# Side-chain chemistry of a nanobody against a chemoreceptor zinc-binding domain

A surface that mixes hydrophobic and charged groups poses a problem of balance: a binder must cover the former without depriving the latter of water or polar partners. The site considered here, formed by helices and loops of a bacterial chemoreceptor zinc-binding domain-containing protein, is such a surface. All structures and binding effects below are computed rather than measured.

Target sequence: MDLVEAIQRHAEWKIKFISAMSQHQTLDPVILAKDNYCELGKWLHGEGKTKFGNLSSHAGCVLSHAAFHAEAGKVAQAINAKNYIEAENMLKNGTPYSDAADEIAGAIMKLKNEAKL

Starting nanobody: EVQLQASGGGLVQPGGSLRLSCAASGITFRDYIMSWYRQAPGKQREVVATIDPAGNPEYQDSVEGRFTISRDMAKNTVYLQMNSLKPEDTAVYFCNAFSIWNLGGNYWGQGTQVTVSS

The predicted pose of the binder on its target:
Amino acid sequence: MDLVEAIQRHAEWKIKFISAMSQHQTLDPVILAKDNYCELGKWLHGEGKTKFGNLSSHAGCVLSHAAFHAEAGKVAQAINAKNYIEAENMLKNGTPYSDAADEIAGAIMKLKNEAKL
Amino acid sequence: EVQLQASGGGLVQPGGSLRLSCAASGITFRDYIMSWYRQAPGKQREVVATIDPAGNPEYQDSVEGRFTISRDMAKNTVYLQMNSLKPEDTAVYFCNAFSIWNLGGNYWGQGTQVTVSS
Repeated sequence: MDLVEAIQRHAEWKIKFISAMSQHQTLDPVILAKDNYCELGKWLHGEGKTKFGNLSSHAGCVLSHAAFHAEAGKVAQAINAKNYIEAENMLKNGTPYSDAADEIAGAIMKLKNEAKL
Repeated sequence: EVQLQASGGGLVQPGGSLRLSCAASGITFRDYIMSWYRQAPGKQREVVATIDPAGNPEYQDSVEGRFTISRDMAKNTVYLQMNSLKPEDTAVYFCNAFSIWNLGGNYWGQGTQVTVSS
């Protein structure tokens, strides 16, 4: 599992939301809100839990990752409803989405360091 | 061009079975989570079953054990085998393809009606 790539993939969602709004494309908020369909989520609940589940940084990463997907799903719902002003506001600094994005990036780095990956 | 063609709906008595098909073109299953959704009259559309790019299925609790999602990679087709059907399974069923990582990766098929009635 490449944890640096995982940080980048999750950080890129802001750009993807902006592009989806610009192109009037829909997303799947139900799937996006779940934490088990991306590669990081599969690893955290599978091999990563087996190898590193005793580390507090693993549990923190699981929680932060689930919170990120929950907030991403809410942004996707707003986009699908064509509430683009609301969705843009949800992506600003100091919002639940941006806080969750910062938290997952930090949590992945803590896990990477503690697990020596 | 991405197209999803859902078929296989119909009228069936309680306890019966149906198999839905979703023929896909313009995507590969390696990049997409494939799902079946359903929408009953007056209700919100809900996810029933998913199959991820690796082939791992997941089910809504109310259909687990009765429904099976599968795919045929050679035919680029996703199936929903529905057994032990109940009147509450009556809905329009929709096939969906969603890519978490790619822009422009959310596609819907047209619905196919499933009616479970005596």

Numbering is sequential along each chain, with no antibody scheme. Each trial mutates the working design, the best nanobody so far, and is judged against it.

Trial 1. The mutations are D to S at position 52, F to Y at 98 and N to Q at 106. Binder D52 forms a salt bridge with target K42, F98 rests on target L27, D28 and I31, and N106 hydrogen-bonds to target T26 and the L27 backbone. In short, binding is predicted to be far worse. No reliable pose emerges, and the loss cannot be assigned to one mutation.

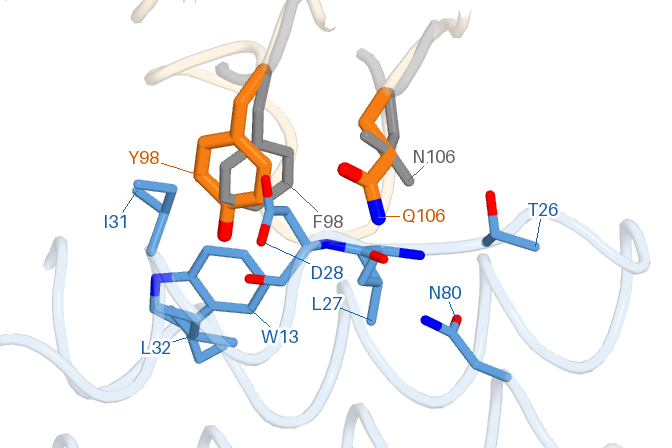
F to Y at position 98 and N to Q at 106 are overlaid on the earlier pose near target T26, L27, D28 and I31, with old side chains gray, new ones orange and target residues blue. Here and below, any dashes link polar atoms that lie close in one sampled model; the description keeps to bonds found in a majority of the models.

Trial 2. CDR3 changes from F to R at position 98, I to L at 100 and N to S at 102. Binder F98 covers the patch around target L27, I100 meets target W13, Y37 and C38, and N102 has no lasting contact. The predicted effect is strongly detrimental. The binder's placement becomes uncertain, perhaps because arginine brings charge onto a largely nonpolar patch.

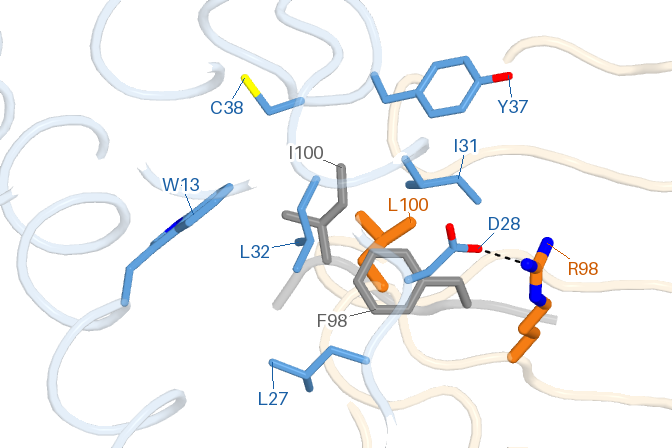
F to R at position 98 and I to L at 100 appear with target W13, L27, I31 and Y37.

Trial 3. D to E at position 52 lengthens the partner of target K42. The takeaway is that computed binding deteriorates sharply. No dependable geometry results, but since charge is conserved, side-chain length probably matters here.

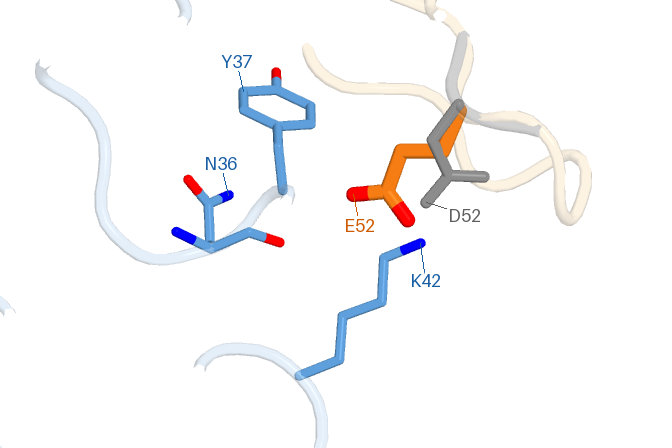
D to E at position 52 is overlaid on the earlier pose beside target N36, Y37 and K42.

Trial 4. I to L at position 100 accompanies N to E at 102 and G to R at 104. Beforehand, I100 touches target W13, Y37 and C38, N102 lacks a steady partner, and the G104 backbone hydrogen-bonds to target Q25. The variant is predicted to be a tighter binder and becomes the working design. L100 keeps those neighbours and adds a backbone hydrogen bond to target K16, R104 lies against Q25 in place of the earlier bond, and E102 stays unengaged. Binder W101 loses contact with target C38. The new bond may help, but no mutation is isolated.

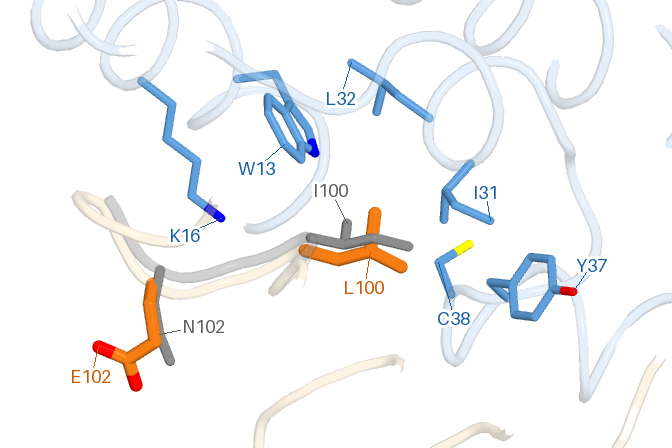
I to L at position 100 and N to E at 102 appear with target W13, K16, Y37 and C38.

Trial 5. The mutations are S to P at position 35, T to S at 50 and N to F at 106. The original residues respectively graze target I31, lean on target Y37, and hydrogen-bond to target T26 and L27. Once the mutations are introduced, the modelled complex is far weaker. Its structure is unresolved, although phenylalanine cannot replace asparagine's side-chain hydrogen bonds and proline may distort the backbone.

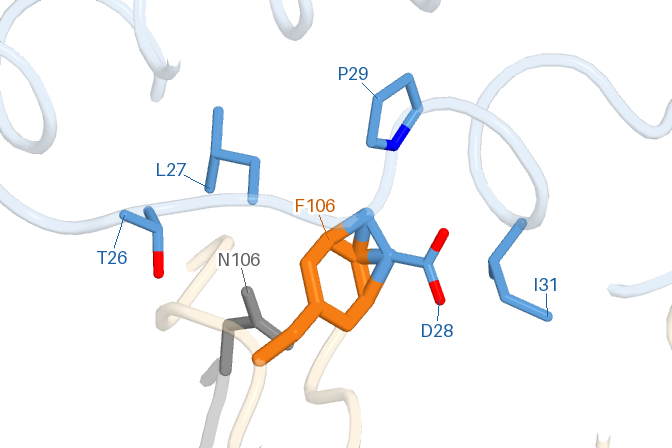
N to F at position 106 appears with target T26, L27 and D28.

Trial 6. T to L at position 50 joins L to Y at 100 and W to Y at 101. Binder T50 touches target Y37, L100 sits against target W13, Y37 and C38, and the backbones of L100 and W101 bond to target K16. The prediction, briefly, is much worse binding. No trustworthy pose shows why, but two enlarged side chains could crowd target Y37.

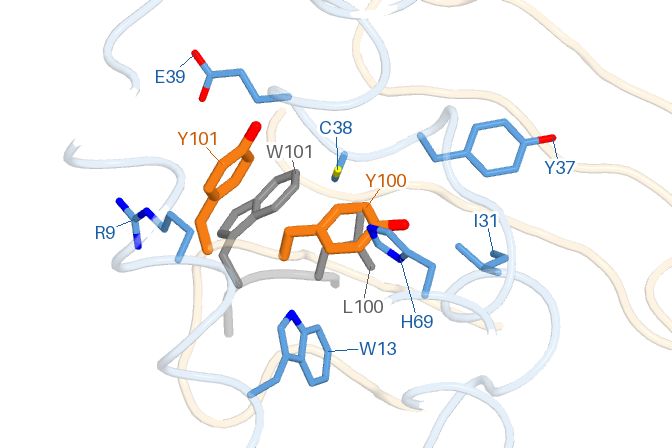
L to Y at position 100 and W to Y at 101 appear with target R9, W13, Y37 and C38.

Trial 7. I to F at position 33 alters the CDR1 residue lying against target I31 and Y37. Its effect on computed binding is severely detrimental. The binder finds no clear seat, which suggests that hydrophobicity alone is insufficient and that a ring is too bulky here.

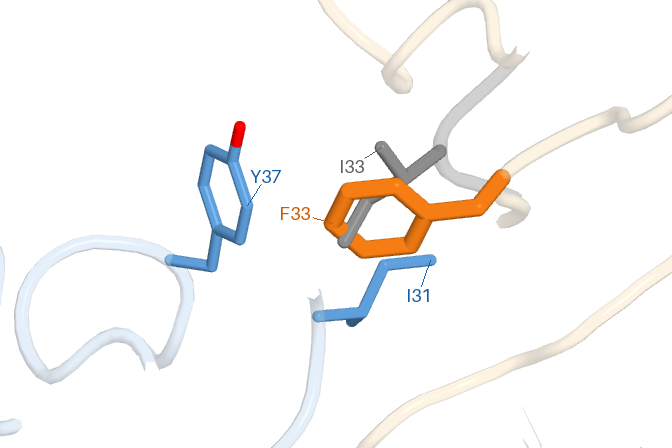
I to F at position 33 appears with target I31 and Y37.

Trial 8. The mutations are F to G at position 98, L to M at 100 and R to Q at 104. These residues cover, in order, the target's L27 patch, its W13 patch and its Q25. Here predicted binding deteriorates greatly. No convincing pose remains, and removal of the F98 ring is a plausible but unseparated cause.

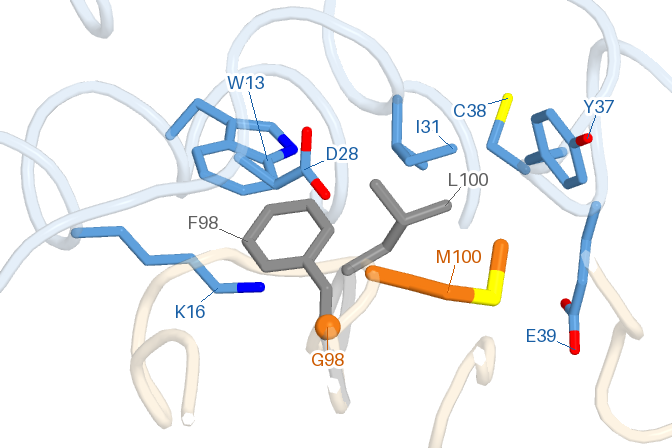
F to G at position 98 and L to M at 100 are overlaid on the earlier pose near target W13, D28, I31 and Y37.

Trial 9. L to I at position 100 restores the starting residue where leucine contacts target W13, K16, Y37 and C38. The result is expected to be a far looser binder, and it cannot be placed reliably. Because isoleucine is accommodated in the starting design, the preference probably depends on context: branching near the backbone may suit the loop less once E102 and R104 are present.

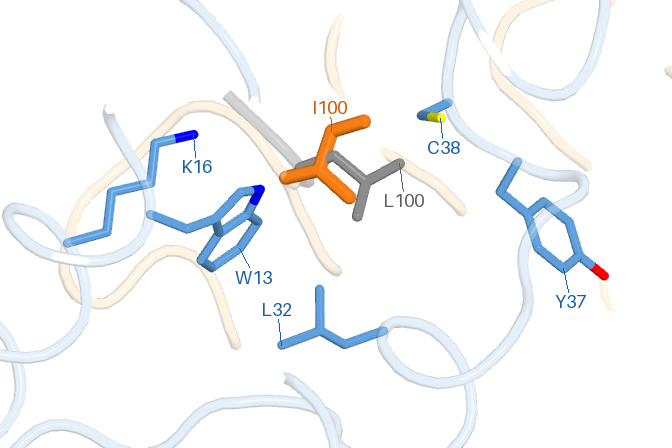
L to I at position 100 is overlaid on the earlier pose near target W13, K16, Y37 and C38.

Trial 10. W to K at position 101 replaces a residue whose backbone hydrogen-bonds to target K16. With lysine introduced, the predicted complex is tighter, and the mutation is carried forward. K101 only brushes K16, so the contacts do not explain the gain.

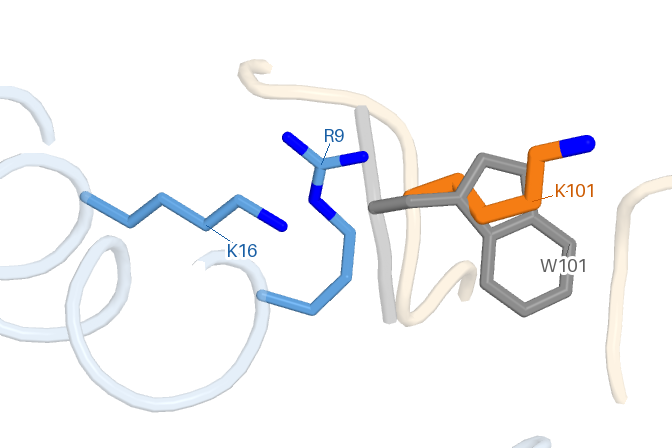
W to K at position 101 appears with target R9 and K16.

Trial 11. I to Q at position 33 comes with L to N at 103 and N to R at 106. Binder I33 touches target I31 and Y37, L103 rests on target K16, and N106 bonds to target T26 and L27. In sum, modelled binding is far worse. The pose is indeterminate; making two nonpolar contacts polar while replacing a short hydrogen-bonding group may weaken several anchors at once.

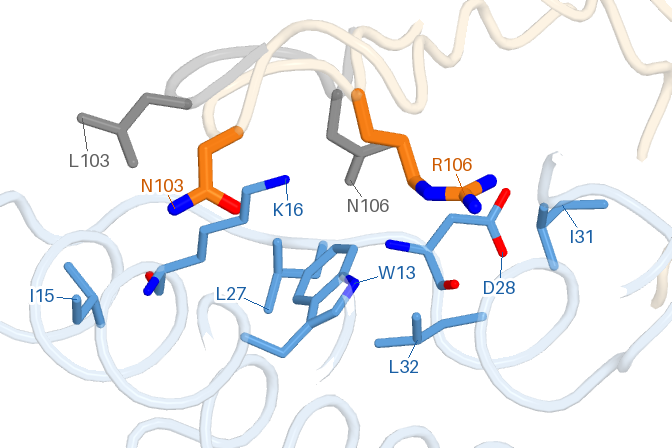
L to N at position 103 and N to R at 106 are overlaid on the earlier pose near target W13, K16 and L27.

Trial 12. A to G at position 54 removes a CDR2 methyl group with no persistent target contact. The predicted effect is about neutral, and the working design keeps alanine. Glycine is equally unengaged, consistent with a position outside the interface.

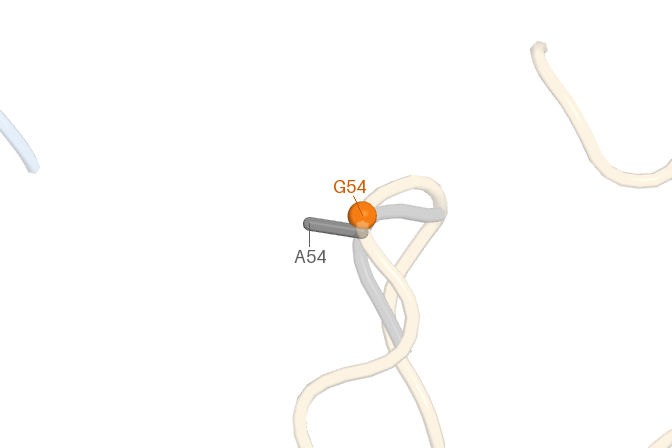
A to G at position 54 is shown with no target residue near enough to draw.

Trial 13. The mutations are I to Y at position 33, D to W at 52 and L to M at 100. All three original residues touch target Y37 in the working design. The upshot is a steep decline in predicted binding. No credible pose is found, possibly because two new aromatic rings overfill the space around that tyrosine.

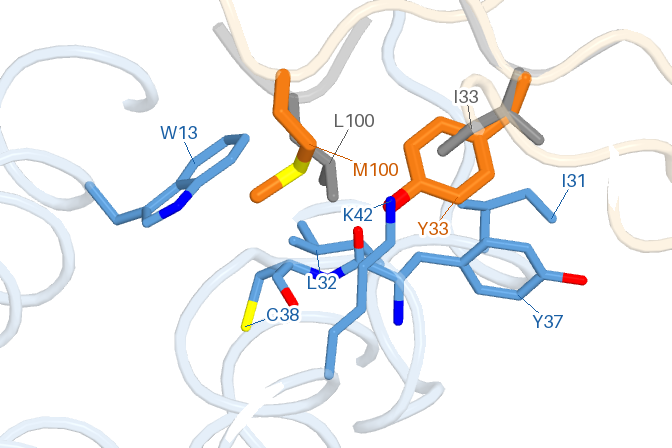
I to Y at position 33 and L to M at 100 are overlaid on the earlier pose near target W13, I31 and Y37.

Trial 14. S to N at position 99 changes a CDR3 residue with no stable target partner. This is predicted to make a tighter binder, which becomes the working design. N99 also lacks steady contact, and binder E58 loses a salt bridge to target K34, so neither observation explains the gain. An indirect effect on loop shape is possible.

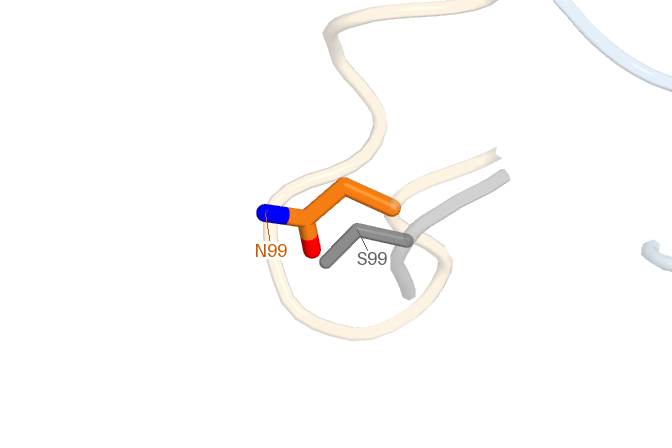
S to N at position 99 is shown with no target residue in drawing range.

Trial 15. L to S at position 103 shortens a side chain that now nestles among target W13, K16, F17 and L32. With serine in place, the computed complex is far weaker and has no well-defined arrangement. A small polar group probably cannot cover this mostly hydrophobic surface.

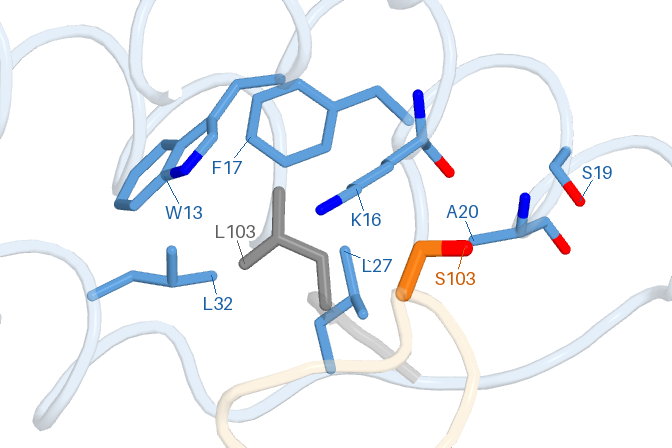
L to S at position 103 is overlaid on the earlier pose near target W13, K16, F17 and L32.

Trial 16. F to T at position 98 is combined with L to F at 100 and R to Y at 104. Binder F98 and L100 now both reach target I31 and L32, while R104 skims target Q25 and L27. Put simply, much worse binding is predicted. The pose is unsettled; threonine may leave a gap, and phenylalanine may crowd target W13.

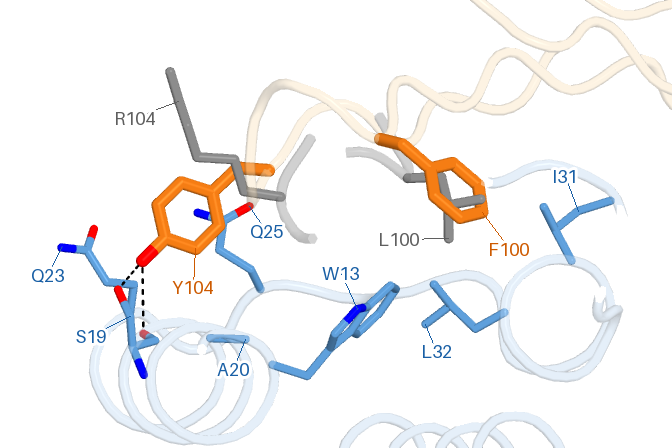
L to F at position 100 and R to Y at 104 appear with target W13, Q25, I31 and L32.

Trial 17. The mutations are F to K at position 98, K to W at 101 and R to S at 104. Binder F98 covers target L27, D28, I31 and L32, the K101 backbone bonds to target K16, and R104 lightly touches target Q25 and L27. The computed effect is heavily detrimental, leaving no secure pose. Tryptophan at 101 is tolerated in earlier designs, so charge at 98 is a likelier cause, though unproven.

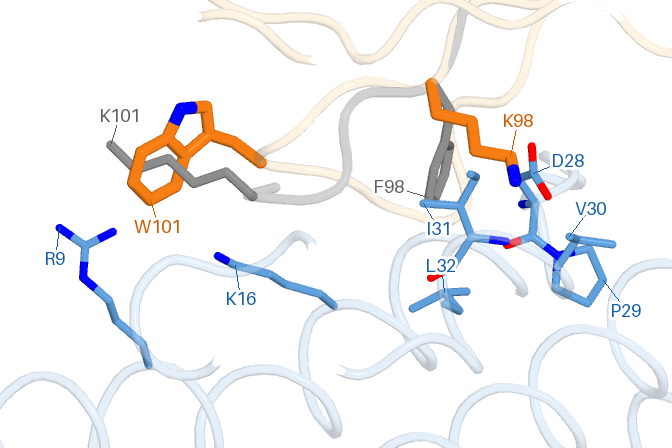
F to K at position 98 and K to W at 101 are overlaid on the earlier pose near target K16, D28, I31 and L32.

The best design overall carries N99, L100, K101, E102 and R104, and is predicted to bind far better than the starting nanobody, with a confidently modelled interface.

Final sequence: EVQLQASGGGLVQPGGSLRLSCAASGITFRDYIMSWYRQAPGKQREVVATIDPAGNPEYQDSVEGRFTISRDMAKNTVYLQMNSLKPEDTAVYFCNAFNLKELRGNYWGQGTQVTVSS

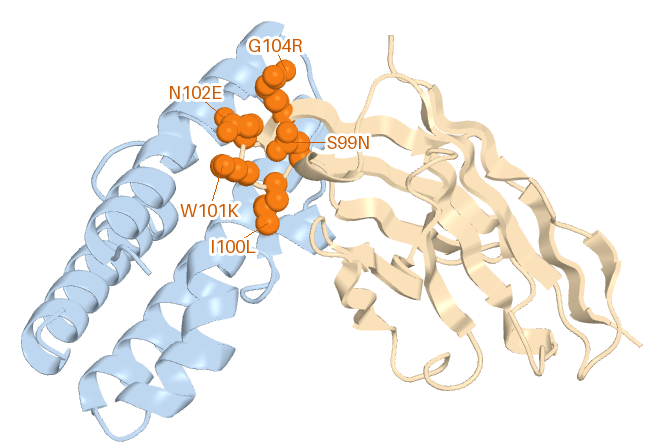
The final complex shows the target in pale blue and the binder in pale orange, with side chains that differ from the start as orange spheres.

The predictions favor a closely fitted hydrophobic centre, with binder I33, F98, L100 and L103 covering target W13, F17, L27, I31, L32 and Y37. Single mutations support aliphatic side chains at 33 and 103, and leucine over isoleucine at 100 in the remodelled loop. The case for phenylalanine at 98 rests on its contacts and on combined mutations.

Polar partners surround this centre. Binder D52 pairs with target K42, E102 pairs with target K16 in the final model, T50 and E58 hydrogen-bond to target Y37, and N106 bonds to target T26 and L27. In the framework, the binder's own Y37 bonds to target D28 and joins V47 against target V30, although neither is varied.

The predictions disfavor a ring at 33, a longer acid at 52 and a small polar residue at 103. They leave more freedom at 54, 99 and 101, where the side chains make little direct contact in the final design.